# Editing a minibinder against a TF-B3 domain-containing protein

The target was a TF-B3 domain-containing protein from Erythranthe guttata, possibly a single domain of it, and the binder was a helical minibinder of 72 residues.

Target sequence: MQRAAELLARLEQEYNLPSFVKCMLPSNVSQGFWLHLPKKFCTVNLPNEDTPVVLVDELGREHTTSYLLGRNGLSAGWRAFSMKHKLLKGDLLIFLLTEPCKFKVIHFF

Starting binder: MSEEVRRIVEEYIRVARRSGTEAGRQAVSRRLRGLPLDDSKEAYQLVLVAMEMFDAGEPVSFDTVERRLAAQ

Predicted complex (target, then binder):
Amino acid sequence: MQRAAELLARLEQEYNLPSFVKCMLPSNVSQGFWLHLPKKFCTVNLPNEDTPVVLVDELGREHTTSYLLGRNGLSAGWRAFSMKHKLLKGDLLIFLLTEPCKFKVIHFF
Amino acid sequence: MSEEVRRIVEEYIRVARRSGTEAGRQAVSRRLRGLPLDDSKEAYQLVLVAMEMFDAGEPVSFDTVERRLAAQ
């Protein structure tokens, strides 16, 4: 938690980009593979409609997901991202909005 | 690169070879958390490359992983 907050502060100072942190829950990484996003963030920063959202990993690889407005979350594509990266319960991820509907995803431990 | 980063990546490779990439990832989580942030990012990039190479059935060593990352 404290390390994630430190890096988030550095990233916000360096880039001044919209961002949020998620701690991985079983529902995100083993049971259902649904990623809820903070509602306030979505209202401010994402389109007011269902739309594709791209996740860019730390190797620069792009992963297309489906943002569902009605649920404020990522559905299709998130399972593949989670499984490919072997995400674990308790992992911390920073989502940094680098372009419209595109997040750089930074992994913490 | 610090020696601790190298040691952590080598531990990942050893465990992943023996017990699978998920086990490797679990084995090094605490050590990755103990690194300075920039070192943790460097180590994790190497772990990701190693994991991709294991998943593709390619031979994995620290040197091949490092070369693969540098080629990006």
């Amino acid at each position: 938690m404290q390390r994630a907050a430190e890096l988030l502060a550095r990233l916000e100072q360096e880039y001044n980009l919209p961002s949020f942190v998620k701690c991985m829950l079983p529902s995100n990484v083993s049971q259902g593979f649904w990623l809820h996003l903070p509602k306030k963030f979505c209202t401010v920063n994402l389109p007011n409609e269902d739309t594709p959202v791209v996740l860019v990993d730390e190797l620069g690889r792009e992963h297309t997901t489906s943002y569902l407005l009605g649920r404020n979350g990522l559905s299709a594509g998130w399972r593949a991202f989670s499984m490919k990266h072997k995400l674990l319960k308790g992992d911390l991820l920073i989502f940094l909005l680098t372009e419209p509907c595109k997040f750089k995803v930074i992994h913490f431990f | 690169m610090s020696e601790e980063v190298r040691r952590i990546v080598e531990e990942y490779i050893r465990v992943a070879r023996r017990s699978g990439t998920e086990a490797g990832r679990q084995a090094v989580s605490r050590r990755l958390r103990g690194l300075p942030l920039d070192d943790s990012k460097e180590a994790y990039q190497l772990v990701l490359v190693a994991m991709e190479m294991f998943d593709a059935g390619e031979p994995v060593s620290f040197d091949t992983v490092e070369r693969r990352l540098a080629a990006q």

The target's site combined a helical stretch carrying Arg3, Leu7 and Arg10, a patch around Glu58, Leu59 and Arg61, a segment from His85 to Asp91, and the terminal His107, Phe108 and Phe109. The starting binder met it mainly through helices 2 and 3.

All structures and binding outcomes here were computational estimates, and none was measured. Each design was built from, and compared with, the best one so far, called the baseline.

## S40D/K41S/Q72S

The binder was altered by S40D/K41S/Q72S, and its predicted grip loosened greatly. In helix 3, Ser40 had grazed the target's Arg3 and Phe109, and Lys41 its Glu58, while the terminal Gln72 had hydrogen-bonded to target Arg61. The variant could not be placed reliably, and no edit could be singled out as the cause.

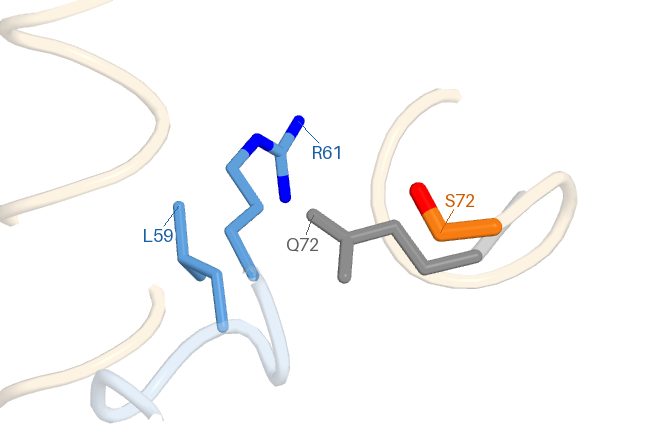
Q72S laid onto the earlier pose, with the old side chain in gray, the new one in orange, and target Leu59 and Arg61 in blue. Only one of the repeated predictions is pictured each time, with dashes for its possible hydrogen bonds; the description keeps to bonds found in a majority of the models.

## P36T

Calculations indicated that P36T was roughly neutral toward complex formation. Threonine, like proline, only brushed target Arg3 from this loop position. Elsewhere, binder Ser40 settled against target Phe109, and binder Glu52 came near the like charge of target Asp57. The edit was not kept.

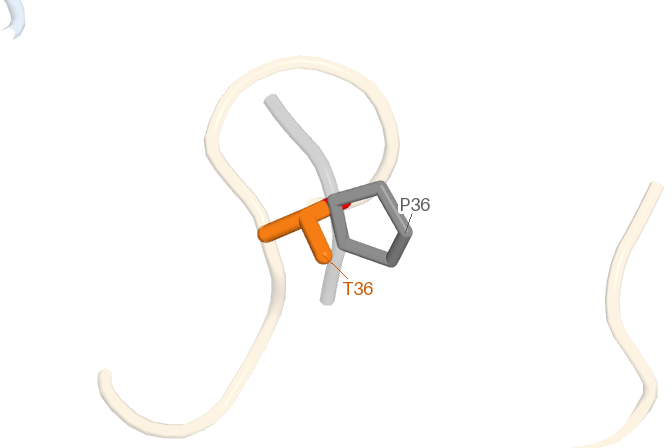
P36T, with no target residue close enough to be drawn.

## L48E

For the L48E variant, predicted affinity declined. Leu48 in helix 3 had rested against target Leu59, and the glutamate's contacts were uncertain. An acid probably suited this spot poorly, with the target's Asp57 and Glu58 nearby. The baseline stayed unchanged.

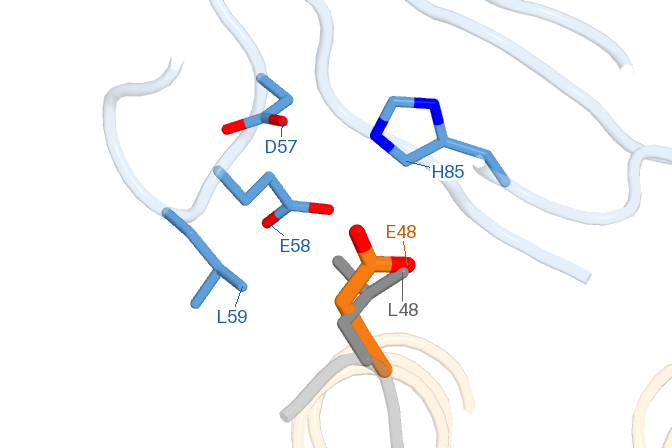
L48E beside target Asp57, Glu58, Leu59 and His85.

## L35I/Y44V/L48M

Relative to the baseline, L35I/Y44V/L48M made a far poorer predicted binder, with no dependable pose. The loop backbone at Leu35 had hydrogen-bonded to target Arg3, and Leu48 had met target Leu59. Tyr44 in helix 3 had lain against the target's Glu58, His107 and Phe109, hydrogen-bonding to the histidine. Losing its ring and hydroxyl was a plausible cost, though not one tested alone.

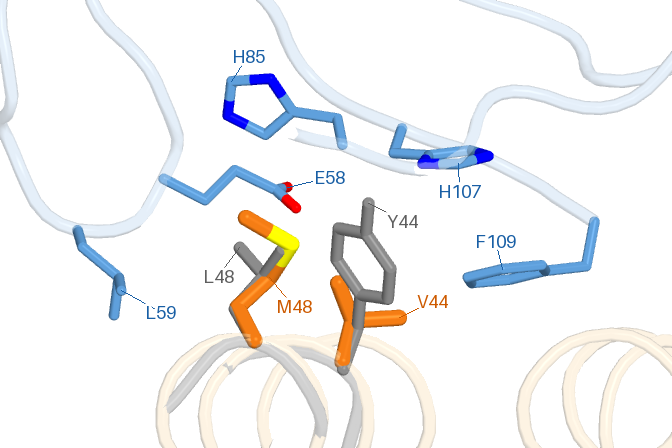
Y44V and L48M laid onto the earlier pose, near target Glu58, Leu59, His107 and Phe109.

## R33E/L48R/M51R

R33E/L48R/M51R was expected to weaken binding sharply. Arg33 in helix 2 had touched target Phe109 and made a backbone hydrogen bond to target Arg3. In helix 3, Leu48 had covered the target's Leu59, and Met51 its His85 and Lys86. With a charge reversed and two nonpolar side chains made positive at once, and no trustworthy complex to inspect, the cause remained open.

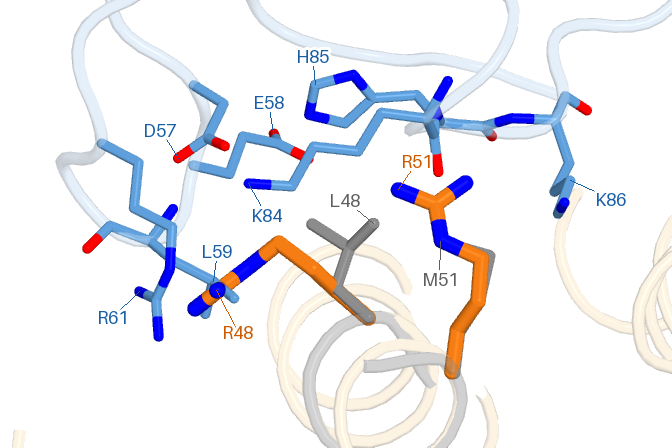
M51R and L48R laid onto the earlier pose, near target Glu58, Leu59, His85 and Lys86.

## L32T

Altering the binder by L32T greatly loosened its modelled grip. Leu32 in helix 2 had packed against target Phe109, and the variant had no well-defined placement. The shorter, more polar threonine presumably could not cover that ring as leucine did.

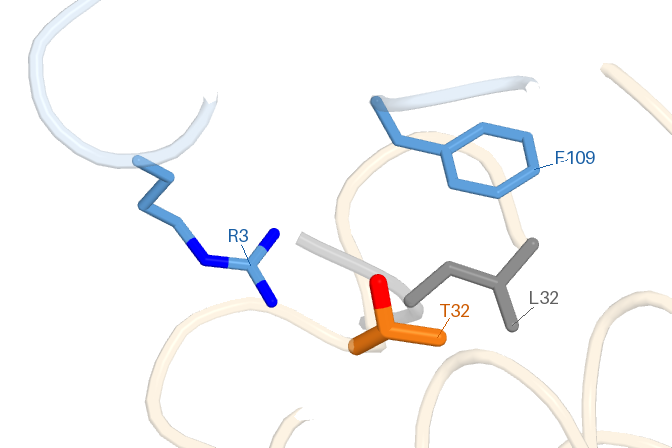
L32T laid onto the earlier pose, near target Arg3 and Phe109.

## P36E

P36E was calculated to make little difference to complex formation. Proline's glancing contact with target Arg3 gave way to no lasting contact, despite the opposite charges now on offer. Together with P36T, this suggested a loop position that contributed little. Proline was retained.

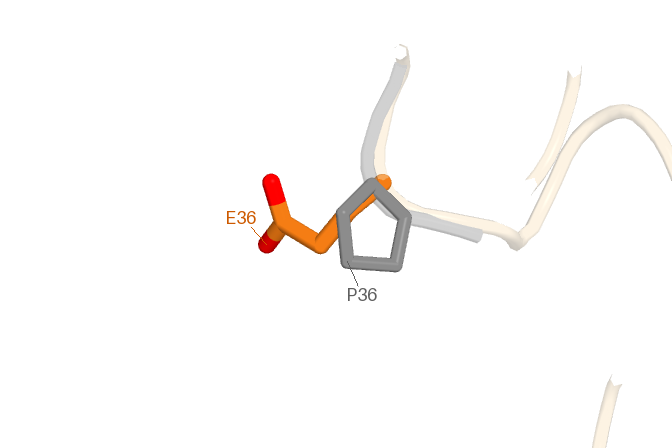
P36E, with no target residue near enough to appear.

## E52W

For the E52W variant, computed affinity fell steeply. Glu52 in helix 3 had formed a salt bridge with target Arg61, which tryptophan could not replace. That loss, the added bulk or both may have been responsible, but no reliable pose emerged. The starting binder remained the baseline.

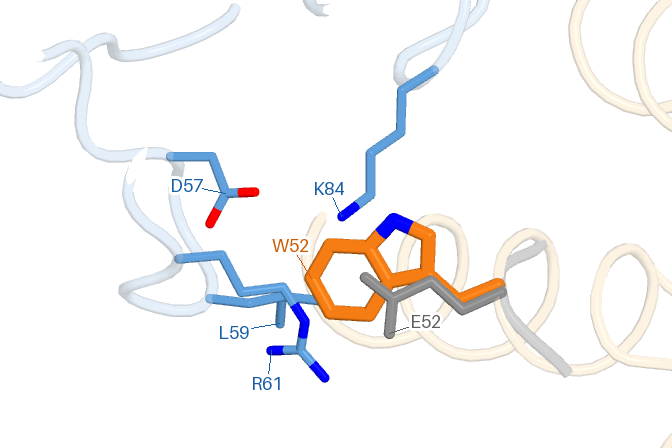
E52W laid onto the earlier pose, near target Asp57, Leu59, Arg61 and Lys84.

## L37Y/K41L/L48K

Relative to the baseline, L37Y/K41L/L48K made a far better predicted binder. All three edits lay in helix 3. Leu37 had contacted the target's Arg3, Glu6, Leu7 and Phe108, whereas tyrosine lay against its Leu7, Arg10 and Leu11 and hydrogen-bonded to its Glu14. Position 41 went from skimming target Glu58 to nonpolar packing against target Phe108. Position 48 left the target's Leu59 for its Glu58 and His107, with hydrogen bonds to its His85 and His107.

The pose also shifted. Binder Thr21, Arg33 and Tyr44 gained hydrogen bonds to the target's Lys86, Phe109 backbone and Arg3, respectively. Binder Gln26, Leu35 and Tyr44 lost their respective contacts with target Leu88, Arg3 and Glu58. The gain could be credited only to the edits as a group, and this design became the baseline.

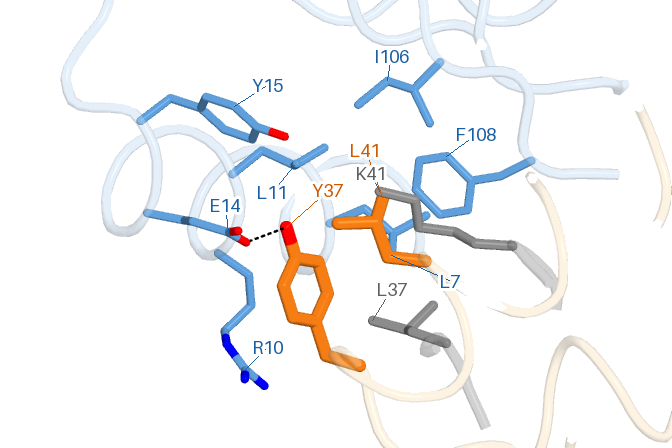
L37Y and K41L beside target Leu7, Arg10, Leu11, Glu14 and Phe108.

## T21Y

T21Y was expected to improve binding. In helix 2, threonine's hydrogen bond to target Lys86 was replaced by packing against the same residue, perhaps because a broad ring suited lysine's long hydrocarbon stem. Binder Glu22 also gained contact with target Leu88, while binder Lys48 lost its hydrogen bond to target His85 and binder Glu52 left target Leu59. The edit was carried forward.

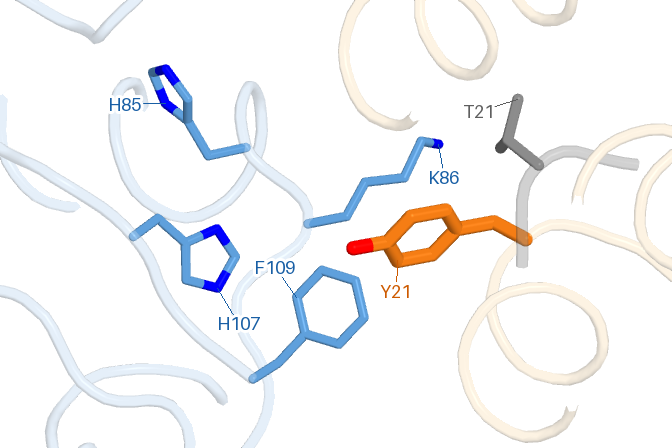
T21Y beside target His85, Lys86, His107 and Phe109.

## Y21D/R25F/Q45N

The binder was altered by Y21D/R25F/Q45N, and its predicted hold became much weaker. Tyr21 had leaned on target Lys86, and Gln45 in helix 3 had scarcely reached target Glu58. Arg25 in helix 2 had lain across the target's Leu88 and Phe109 while pairing with its Asp91. Phenylalanine could not supply that salt bridge, but the pose was unresolved and the edits' effects inseparable. None was kept.

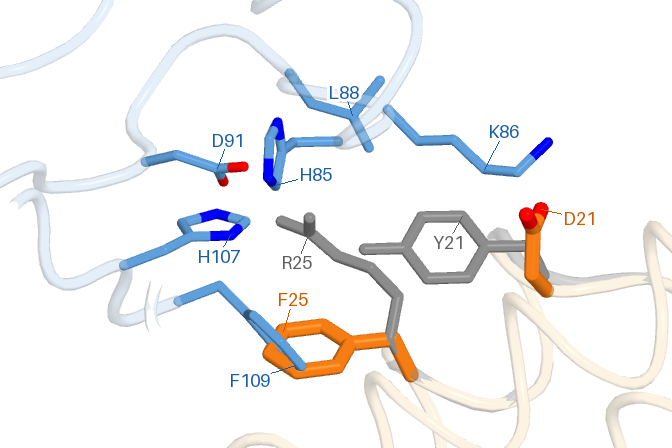
R25F and Y21D laid onto the earlier pose, near target Lys86, Leu88, Asp91 and Phe109.

## P59R

Calculations indicated that P59R was about neutral toward complex formation. Neither proline nor arginine made a persistent target contact from this binder loop, and the edit was not adopted.

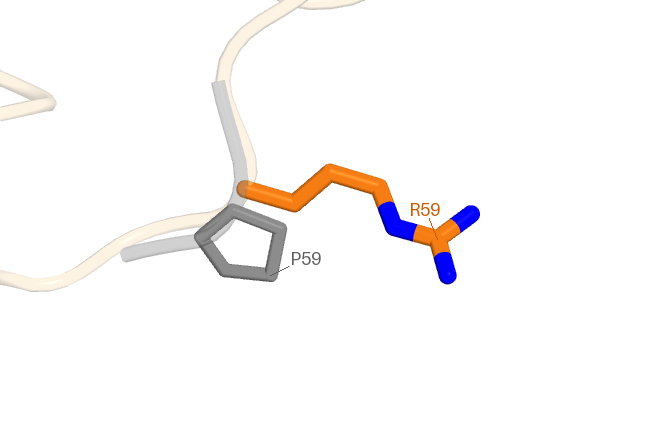
P59R, with no target residue within drawing distance.

## K48N

For the K48N variant, predicted affinity declined. Lysine had packed against target Glu58 and hydrogen-bonded to target His107. Asparagine touched both and hydrogen-bonded to Glu58 and the His107 backbone, while binder Leu41, Val47 and Val49 gained packing. These contacts did not explain the decline, though losing a positive charge beside the acidic Glu58 may have mattered, consistent with L48E. Lysine stayed.

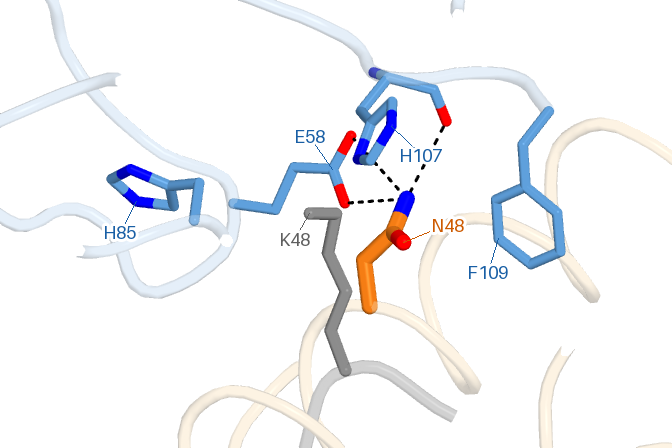
K48N beside target Glu58, His85, His107 and Phe109.

## Q45L

Compared with the baseline, Q45L gave a better predicted binder. Glutamine had only grazed target Glu58, whereas leucine packed against both Glu58 and Leu59 of that target loop. A nonpolar side chain here in helix 3 probably gave Leu59 a more suitable neighbour. The edit joined the baseline.

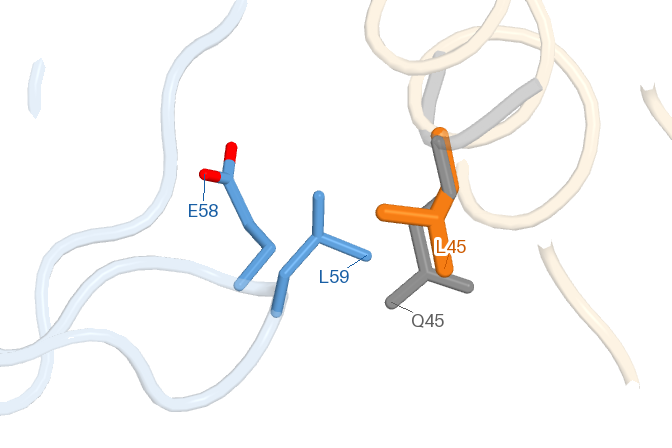
Q45L beside target Glu58 and Leu59.

## E22P/V47S/E52R

E22P/V47S/E52R was expected to weaken binding greatly, and it yielded no credible pose. Binder Glu22 had rested on target Leu88, binder Val47 had brushed target Phe109, and binder Glu52 had paired with target Arg61. Proline may have disturbed helix 2, and the new arginine may have repelled Arg61, but neither effect was isolated. The design was set aside.

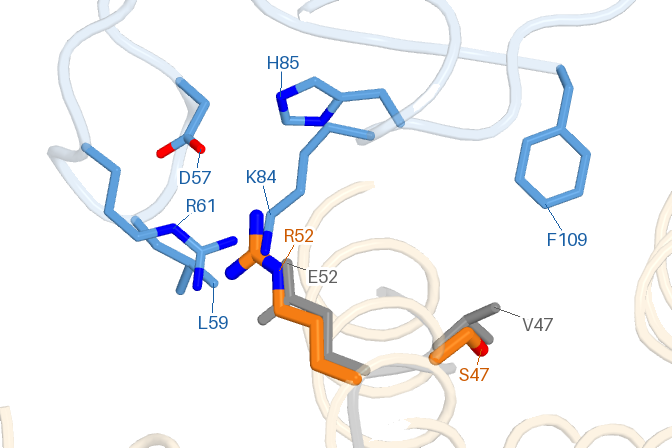
E52R and V47S laid onto the earlier pose, near target Leu59, Arg61 and Phe109.

## R25S

Altering the binder by R25S loosened its computed grip greatly. Serine kept contact with target Phe109 but lost arginine's packing against target Leu88 and its salt bridge with target Asp91. Elsewhere, binder Val47 gained packing against Phe109, but binder Arg33, Leu45 and Lys48 each lost an interaction. Arginine's reach and charge therefore seemed to steady the wider interface, and it was retained.

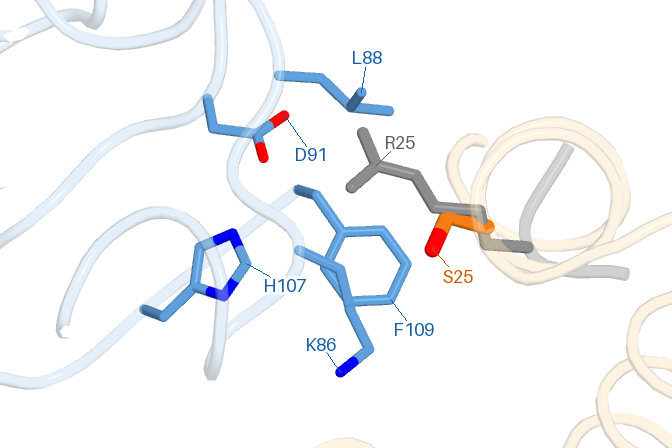
R25S beside target Lys86, Leu88, Asp91 and Phe109.

## R25K/S29G/Y44R

Calculations indicated that R25K/S29G/Y44R strongly disfavored complex formation. Binder Lys25 preserved arginine's packing and salt bridge and added a hydrogen bond to the backbone of target Lys86. Gly29, like serine, only skimmed target Phe109. Arg44 still met the target's Phe108 and Phe109, but exchanged tyrosine's hydrogen bonds to its Arg3 and Phe109 backbone for a salt bridge with its Glu58 and a bond to its His107 backbone. Binder Leu41 lost contact with target Phe108, although other contacts formed.

The contacts did not readily explain so large a drop. Losing the aromatic ring or placing a flexible glycine in helix 2 were possible causes, and the baseline stood.

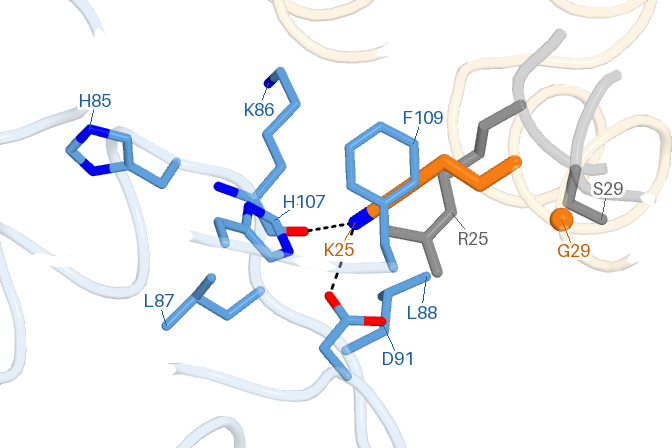
R25K and S29G beside target Lys86, Leu88, Asp91 and Phe109.

## V47F

For the V47F variant, predicted affinity dropped sharply. Phenylalanine in helix 3 packed against target Phe109, which valine had hardly reached. However, binder Arg33 lost its hydrogen bond to the Phe109 backbone and moved away from target Arg3, and binder Tyr37 traded target Leu11 for Phe108. The larger ring may have disturbed the surrounding fit, and it was not kept.

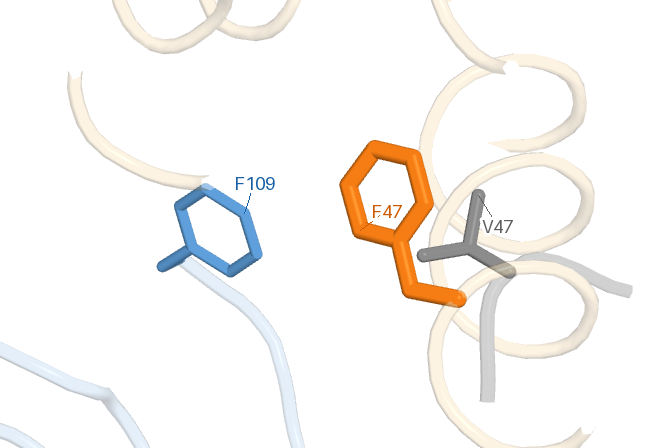
V47F beside target Phe109.

## The final design: T21Y/L37Y/K41L/Q45L/L48K

The best design overall carried T21Y/L37Y/K41L/Q45L/L48K. It was predicted to bind far better than the starting binder, and its interface was modelled with confidence.

Final binder: MSEEVRRIVEEYIRVARRSGYEAGRQAVSRRLRGLPYDDSLEAYLLVKVAMEMFDAGEPVSFDTVERRLAAQ

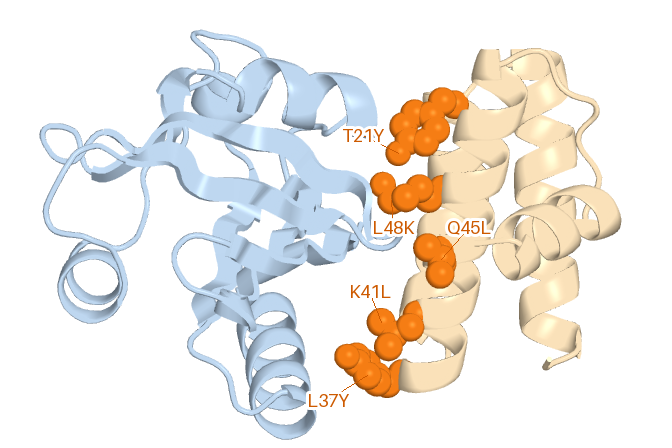
The whole final complex, with the target in pale blue, the binder in pale orange, and side chains that differ from the start as orange spheres.

## What the predictions favored

On binder helix 2, the predictions favored tyrosine at 21 against target Lys86, a long positive side chain at 25 reaching across target Leu88 and Phe109 to Asp91, and leucine at 32 against Phe109. Arg25 and Leu32 appeared especially important, since replacing either with a small polar residue was very costly.

On helix 3, they favored aromatic or nonpolar side chains facing the target's hydrophobic groups: Tyr37 against its Leu7 and Leu11, Leu41 against its Phe108, Tyr44 against its Phe108 and Phe109, and Leu45 against its Leu59. Of these, only Leu45 was supported by a single edit. Complementary charges completed the face, with binder Lys48, Glu52 and Asp55 pairing with target Glu58, Arg61 and Lys86, respectively, though Asp55 was never varied.

The edits at binder loop positions 36 and 59 offered little. The predictions argued against glutamate or asparagine at 48, giving up the acid at 52, and a bulky ring at 47. Added contacts alone did not ensure better predicted binding, and the favored designs improved packing while keeping the salt bridges to target Asp91 and Arg61.